Minibinder variants against a Halomarina output domain

The site on this target, a halobacterial output domain-containing protein from Halomarina, mixes hydrophobic and acidic chemistry. A binder has to cover the target's I44, L49, L52 and V61 while accommodating nearby carboxylates, which are costly to strip of water, and a strand edge with free backbone groups. All structures and binding outcomes here come from computation, not experiment.

Target sequence: MSGDVEKMSHFRRFDEAASTAVVDAVASAEGVPPRRLEPLYDTIDPDALDALVTDDASVDVRFEYEWYTVRVHGEGRLELQSNVATTVTDTDPSAASD

Starting binder: GRLDAEAILGILPRAKAYPYVENPDGTAEPLNPRRYVTIRTPSPEFRFARAADPADPDPRYPDILYSRNGGPWRVIPLRDDRAAALARIRELLQ

Backbone model:
């Protein structure tokens, strides 16, 4: 059905701590409660993230968390882009293949 | 704006450091740059990432790579001294 790569971008403004906003946004995109996600700390230090984006509106932080590329901007904006690639590699790897 | 070198150092994941190759001229070539956690600062634009030296595959503190204004990546060896790495990051941000 859907063998193509789809770009799924979610933009969200937030006024809570950036680490909380990231977890909530990813949980919402996954359709699960936040506690079902891997702890954010296994990916990045949430206190460091909060300090960077709280005090400097010009700083961007980019990382991969769960199945998303997360971009957090210092102006209380975040963006999620799905990293899920569903394209099958049934193209021309060899003459007789697929 | 005001940048926090401790936050920059602290945000980069230790468990997710990816390998790099050091070139003869002292610059670094990241092997998986799309997988890096990166921080972009404004003027000058810095990008920071953490990567594992292939010669030290299980480091307590992976190295820090940085790029200034889209230039080549360079290495701050963190494995020797966290305080020295903080001082280097603060110096770069000046």
């Amino acid at each position: 059905m859907s063998g193509d790569v789809e770009k799924m971008s979610h933009f969200r403004r937030f006024d809570e701590a950036a680490s909380t906003a990231v977890v909530d946004a990813v949980a919402s995109a996954e359709g699960v409660p936040p506690r079902r996600l891997e702890p954010l700390y296994d990916t990045i230090d949430p206190d460091a993230l909060d300090a960077l984006v709280t005090d400097d509106a010009s700083v961007d932080v980019r990382f991969e968390y769960e199945w998303y590329t997360v971009r957090v901007h210092g102006e209380g904006r975040l963006e999620l882009q799905s990293n899920v690639a569903t394209t099958v590699t049934d193209t021309d790897p060899s003459a007789a293949s697929d | 704006g005001r940048l926090d070198a401790e936050a920059i150092l602290g945000i980069l994941p230790r468990a997710k450091a990816y390998p790099y190759v050091e070139n003869p001229d002292g610059t670094a070539e990241p092997l998986n740059p799309r997988r890096y956690v990166t921080i972009r600062t404004p003027s000058p634009e810095f990008r920071f990432a953490r990567a594992a030296d292939p010669a030290d595959p299980d480091p307590r503190y992976p190295d820090i790579l940085y790029s200034r204004n889209g230039g080549p990546w360079r290495v701050i060896p963190l494995r020797d001294d966290r305080a020295a790495a903080l001082a280097r990051i603060r110096e770069l941000l000046q």

The starting minibinder has 94 residues. Its first helix lays A7, I8 and I11 against the target's hydrophobic patch, while its third strand pairs with target D60 and R62. Below, residues belong to the binder unless assigned to the target. Each mutant is built from and compared with the working design, the best one so far.

With G1S+K16H+R34D in place, the binder is predicted to match the starting design. All three positions lie in loops. S1 gains a hydrogen bond to the backbone of target D56, while positions 16 and 34 only graze the target before and after. A bond from a chain end may be too mobile to matter. The starting design stays.

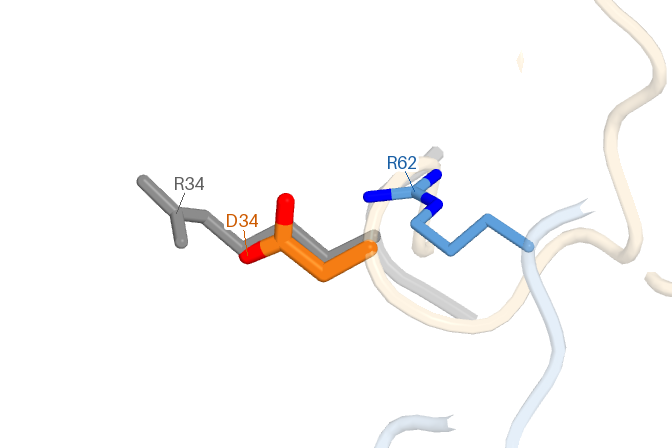
R34D beside target R62, with the old side chain in gray, the new one in orange and the target in blue. Only one of the repeated predictions is pictured each time, with dashes for its possible hydrogen bonds; the text follows the consensus of the predictions, so the two can differ.

The G10L+Y36Q+T38Y mutant is expected to bind on par with the working design. Helix position 10 and loop position 36 remain at the fringe of the interface. Y38 keeps the strand's backbone hydrogen bond to target R62 and adds packing against it, with no net benefit for the set, which is left aside.

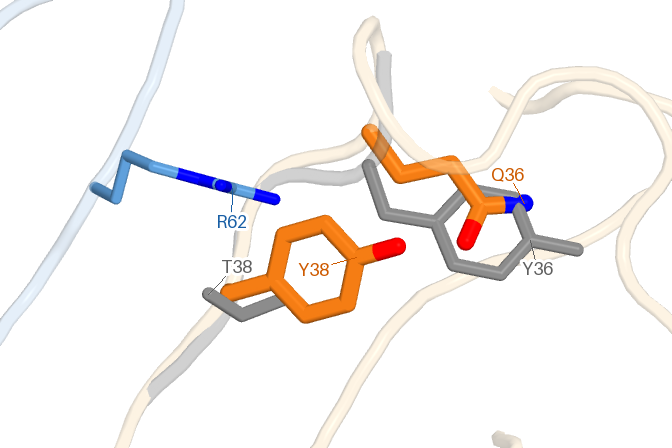
T38Y and Y36Q near target R62.

Due to G10R+L12R, the modelled interaction is greatly reinforced. R10 lies lightly against target D45, D47 and A48, and loop position 12, previously without a lasting contact, now brushes target T43, I44 and D45. Positive charge near this acidic stretch plausibly helps, although such faint contacts explain little and neither arginine is tested alone. Both enter the working design.

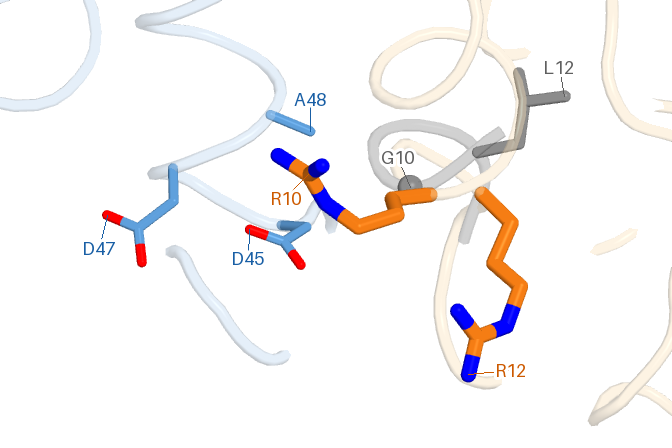
G10R and L12R with target D45, D47 and A48.

L3V+R10V+R14K is predicted to make the binder more potent at binding the target. In the N-terminal loop, V3 rests on target V59 as leucine does, and position 10 stays peripheral. Loop residue 14 gives up packing on target Y41, keeps target D42 and gains a backbone hydrogen bond with target T43. That bond may contribute, but the credit cannot be divided. All three substitutions are carried forward.

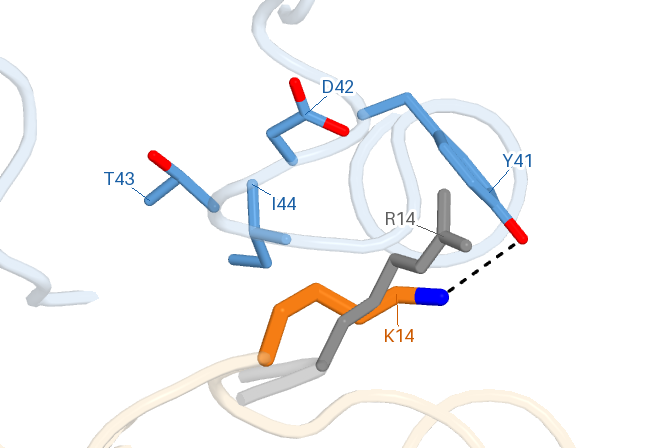
R14K with target Y41, D42, T43 and I44.

With R50F in place, the binder outperforms the working design in the prediction. Position 50, on the fourth strand, has no persistent target contact with either side chain. Elsewhere, K14 gains packing on target D45 and I39 loses it on target V61. The benefit seems indirect, perhaps a change in how the fold settles. F50 is kept.

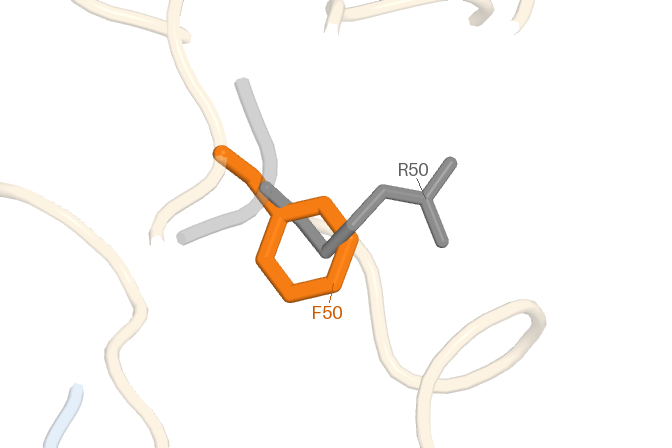
R50F, with no target residue near enough to be drawn.

The R34Q mutant is expected to bind about as well as the working design. R34 makes a backbone hydrogen bond to target R62 but also brings two positive charges together. Glutamine loses both the bond and the repulsion, which may offset each other. R34 stays.

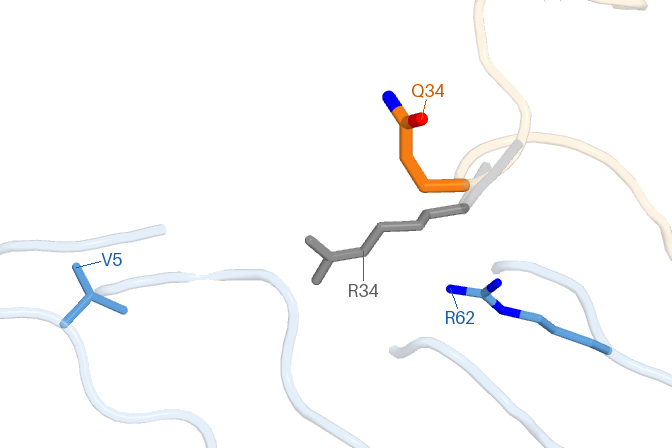
R34Q with target V5 and R62.

Due to V10A+P13R+R35A, the predicted interaction is undermined. Position 10 remains marginal, and loop position 13 loses a faint touch on target T43. The clearer change is at loop position 35, where alanine removes a salt bridge to target E64. I11 also slips off target L52, and new packing by I39 and R40 apparently fails to compensate. The mutant is dropped.

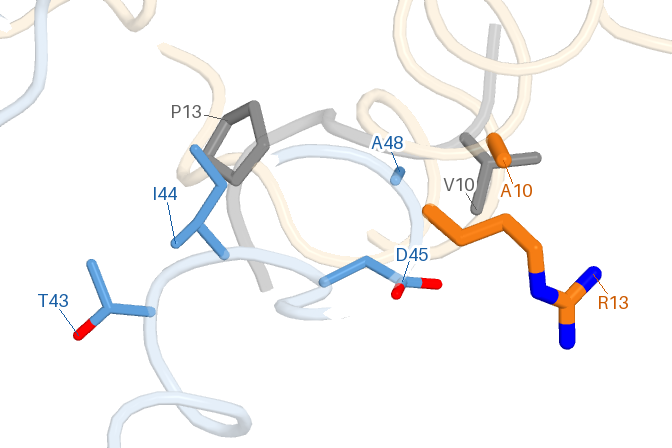
V10A and P13R with target T43, I44, D45 and A48.

R2E+R35A+N69D is predicted to leave the binder far less potent. Loop position 2 loses its slight contact with target D56 and A57, and loop position 69 has no stable contact either way. The bridge to target E64 disappears again. Its loss is a likely cause, though all three substitutions also make the binder more negative against an acidic target. None is kept.

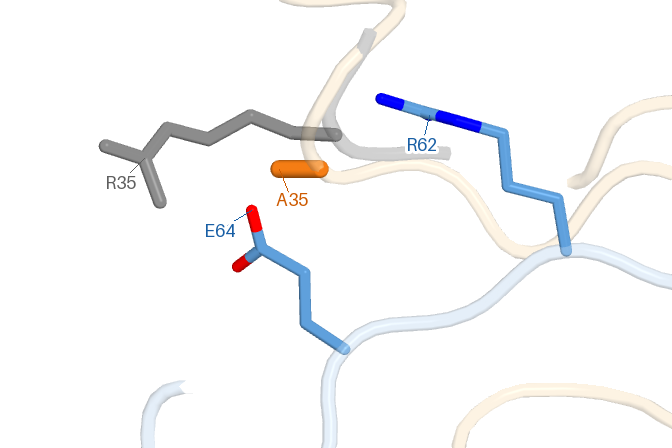
R35A with target R62 and E64.

With K14R in place, the binder is computed to match the working design. Arginine gains packing on target Y41 and a hydrogen bond to its backbone, but gives up lysine's packing on target D42 and D45. Both keep the backbone bond with target T43, suggesting that either long, basic side chain can serve. K14 stays.

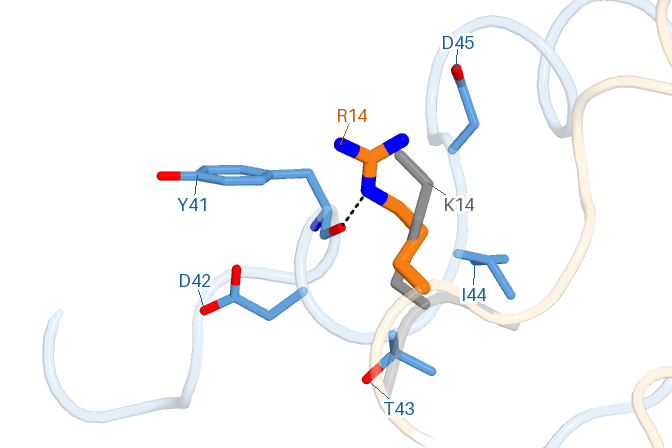
K14R beside target residues Y41 through D45.

The I11V+Y18F+R35A mutant is expected to bind far more weakly than the working design. The shorter V11 no longer reaches target L49, though it gains a backbone bond with target D45. Loop position 18 remains off the interface, and A35 cannot pair with target E64. Thinner hydrophobic packing and the missing salt bridge could both contribute, and the set is discarded.

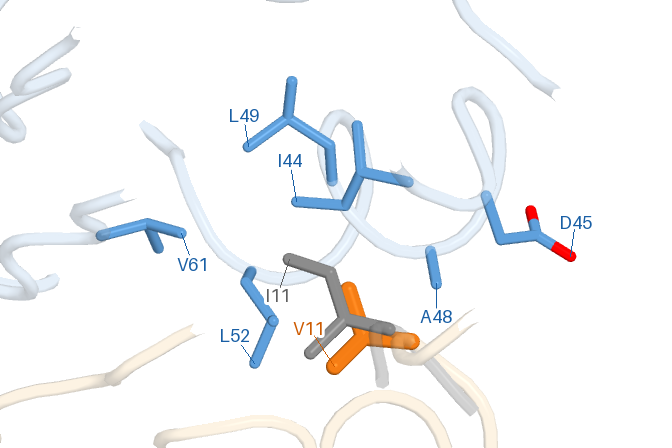
I11V among target I44, D45, A48, L49, L52 and V61.

Due to T38E, the modelled interaction is severely undermined. T38 pairs through its backbone with target R62, whereas the mutant cannot be placed reliably on the target. Glutamate might look attractive beside an arginine, but it favors strand geometry less than threonine or the tyrosine tolerated earlier, and it adds negative charge. Either explanation is tentative. T38 is retained.

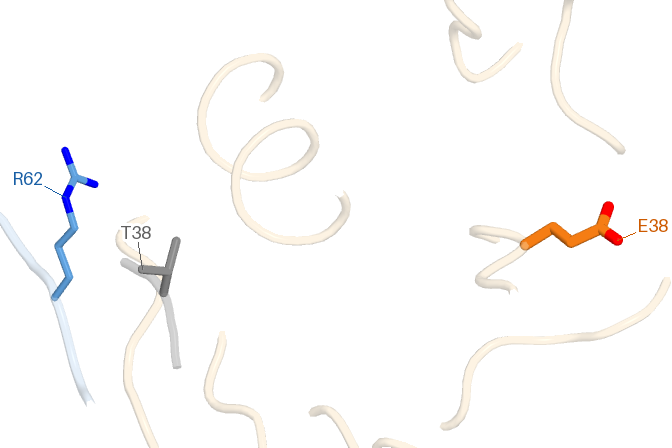
T38E overlaid on the earlier design's pose, beside target R62.

V37K is expected to render the binder much less potent. V37, in the loop just before the pairing strand, sits against target I44 and F63. The lysine mutant has no dependable bound arrangement, plausibly because it would push a long, charged side chain into a hydrophobic spot. Valine stays.

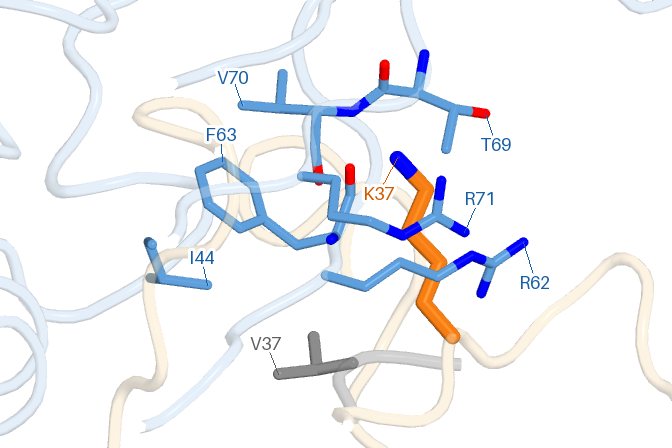
V37K overlaid on the earlier design's pose, with target residues including I44, R62 and F63.

With K14R+R35S in place, the binder is predicted to fall far short of the working design. S35 loses the salt bridge to target E64, and R14 holds none of lysine's contacts with target D42 through D45, although I8 gains packing on target L52. Since K14R alone is neutral, suspicion falls on R35S or on the combination. Neither is adopted.

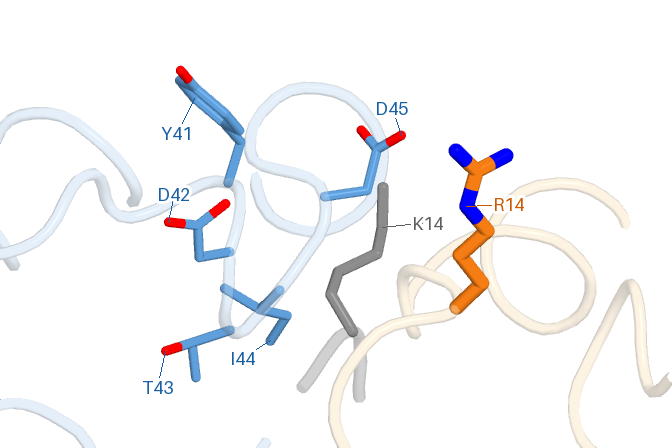
K14R with target Y41, D42, T43, I44 and D45.

The I11V+K14R+R35P mutant is predicted to show far weaker binding than the working design. Here R14 is well engaged, with hydrogen bonds to target Y41 and a salt bridge to target D45. However, V11 loses target L49, and P35 trades the bridge to target E64 for a backbone bond to target R62. Good contacts at one position apparently cannot cover those losses, and the working design is unchanged.

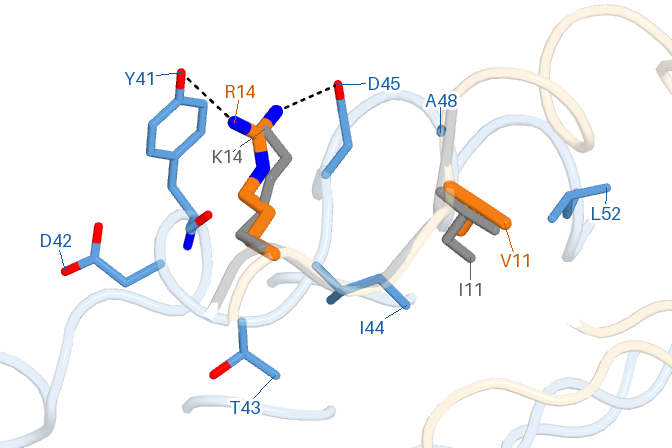
K14R and I11V with target Y41 through D45, A48 and L52.

Due to A7K+R34A+I39L+R40E, the computed interaction is badly weakened. No trustworthy pose emerges, so only the old contacts offer clues. A7 fits against target A48 and L52, where lysine may be too large and polar. R40 forms a salt bridge with target D60, which glutamate would tend to repel. The contacts of R34 with target R62 and I39 with target L52 could also suffer. All four substitutions are set aside.

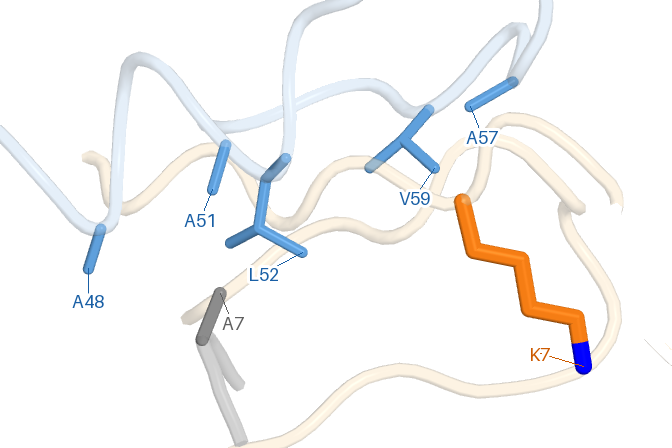
A7K overlaid on the earlier design's pose, with target A48, A51, L52, A57 and V59.

V10R+I11L+K14R+A15N is predicted to make the binder more potent than the working design. R10 turns a glancing contact into a salt bridge with target D45. L11 keeps isoleucine's hydrophobic partners and also reaches target V61, while I8 gains packing on target L52. R14 bonds to the backbone of target Y41, and loop position 15 stays peripheral. With K14R neutral alone, positions 10 and 11 are the likelier contributors. All four are carried forward.

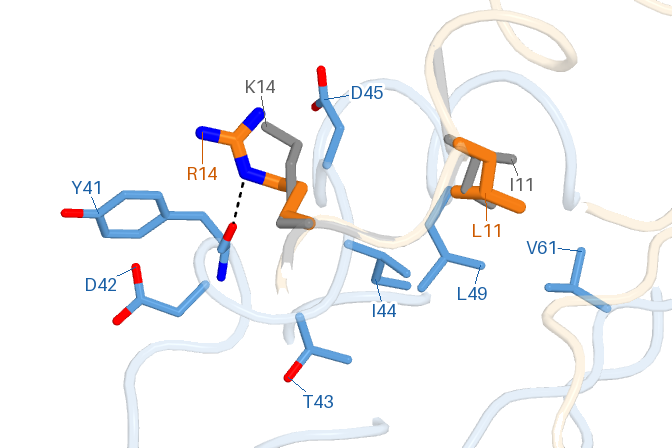
I11L and K14R with target Y41 through D45, L49 and V61.

With I8M+R14E+R40K in place, the binder is expected to underperform the working design by a wide margin. M8 only skims target L52, and K40 keeps the backbone bond to target D60 but loses the salt bridge. E14 lets go of target Y41, T43 and I44, plausibly repelled by the neighboring aspartates. Each position loses something, so the blame cannot be assigned. The mutant is dropped.

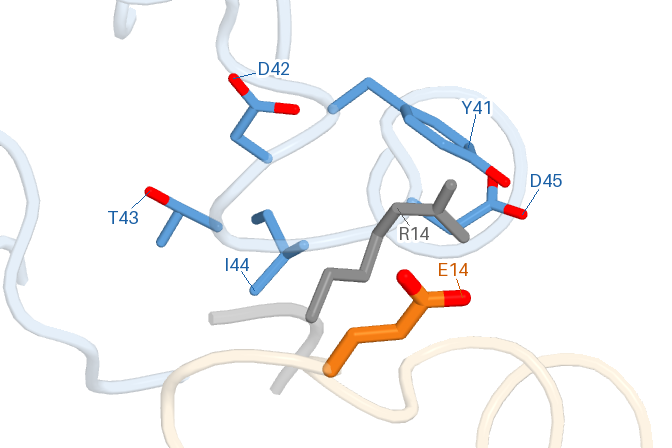
R14E beside target residues Y41 through D45.

The A7T+R10V mutant is predicted to bind much more weakly than the working design. T7 keeps target L52 but loses target A48, and V10 rests on that alanine instead of bridging to target D45. I8 also comes off target L52. Valine at 10 appears in an earlier improvement, so the size of this drop may reflect crowding by the branched threonine as well as the lost bridge. Neither is kept.

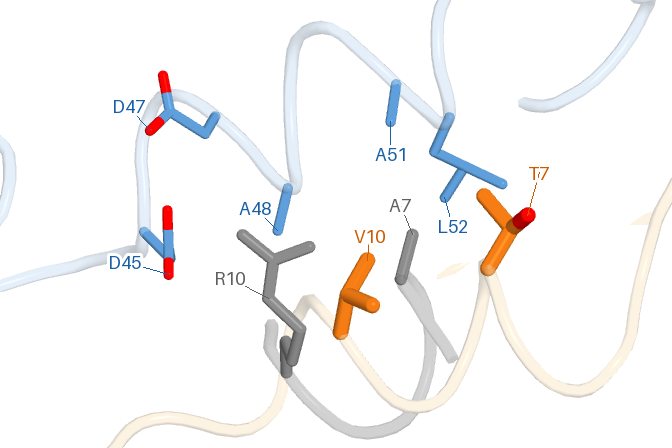
A7T and R10V with target D45, D47, A48, A51 and L52.

Due to R12Y+R35W+P42Q, the predicted interaction is undermined. Y12 grazes target T43 and I44 as arginine does, and loop position 42 still rests on target S58. W35 preserves packing on target E64 without the salt bridge, and P33 loses a backbone bond to target R62. This suggests that bulk at 35 does not replace charge, although the other substitutions may contribute. The set is not adopted.

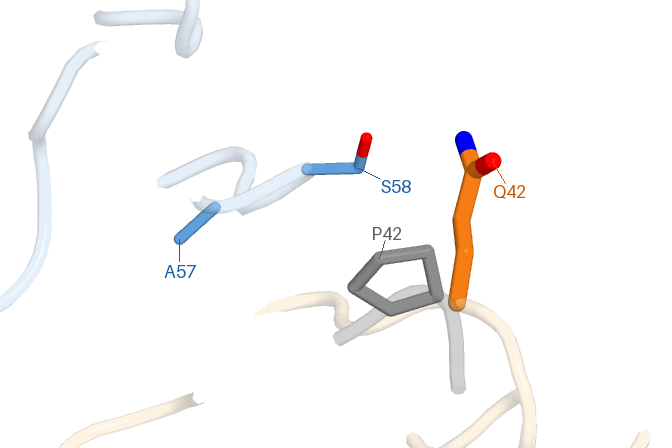
P42Q with target A57 and S58.

The best design overall is the one produced by V10R+I11L+K14R+A15N. It differs from the start by L3V+G10R+I11L+L12R+A15N+R50F, is predicted to bind far better, and has a confidently modelled interface.

Final binder: GRVDAEAILRLRPRNKAYPYVENPDGTAEPLNPRRYVTIRTPSPEFRFAFAADPADPDPRYPDILYSRNGGPWRVIPLRDDRAAALARIRELLQ

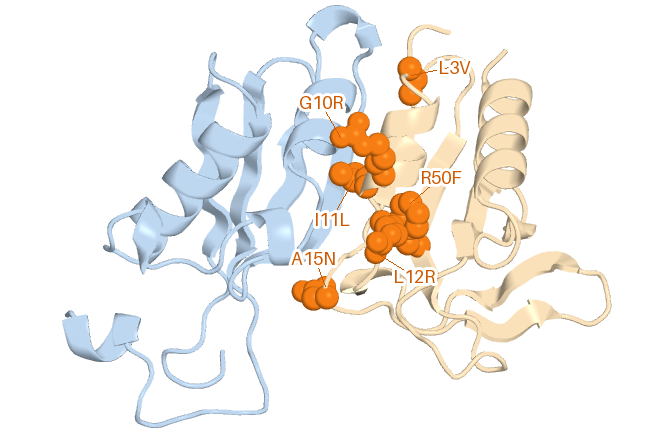
The final complex, with the target in pale blue, the binder in pale orange and side chains that differ from the start as orange spheres.

The predictions favor a hydrophobic center, a paired strand and a basic rim. At the center, they favor leucine at 11 across target I44, A48, L49, L52 and V61, a small alanine at 7, isoleucines at 8 and 39 against target L52, and valine at 37 against target F63. Positions 38 and 40 supply backbone pairing with target R62 and D60, and a strand-friendly residue such as threonine appears to suit 38.

At the rim, the favored design pairs R10, R35 and R40 with target D45, E64 and D60 respectively, and either arginine or lysine suits position 14 beside target T43. Every mutant that replaces R35 fares worse, although none changes it alone. R12 arrives with a large gain and F50 helps by itself, so both are worth keeping despite little or no direct contact. The predictions argue most directly against lysine at 37 and glutamate at 38. On the evidence of combined substitutions, they also disfavor acidic residues at 14 or 40, larger side chains at 7 and valine at 11.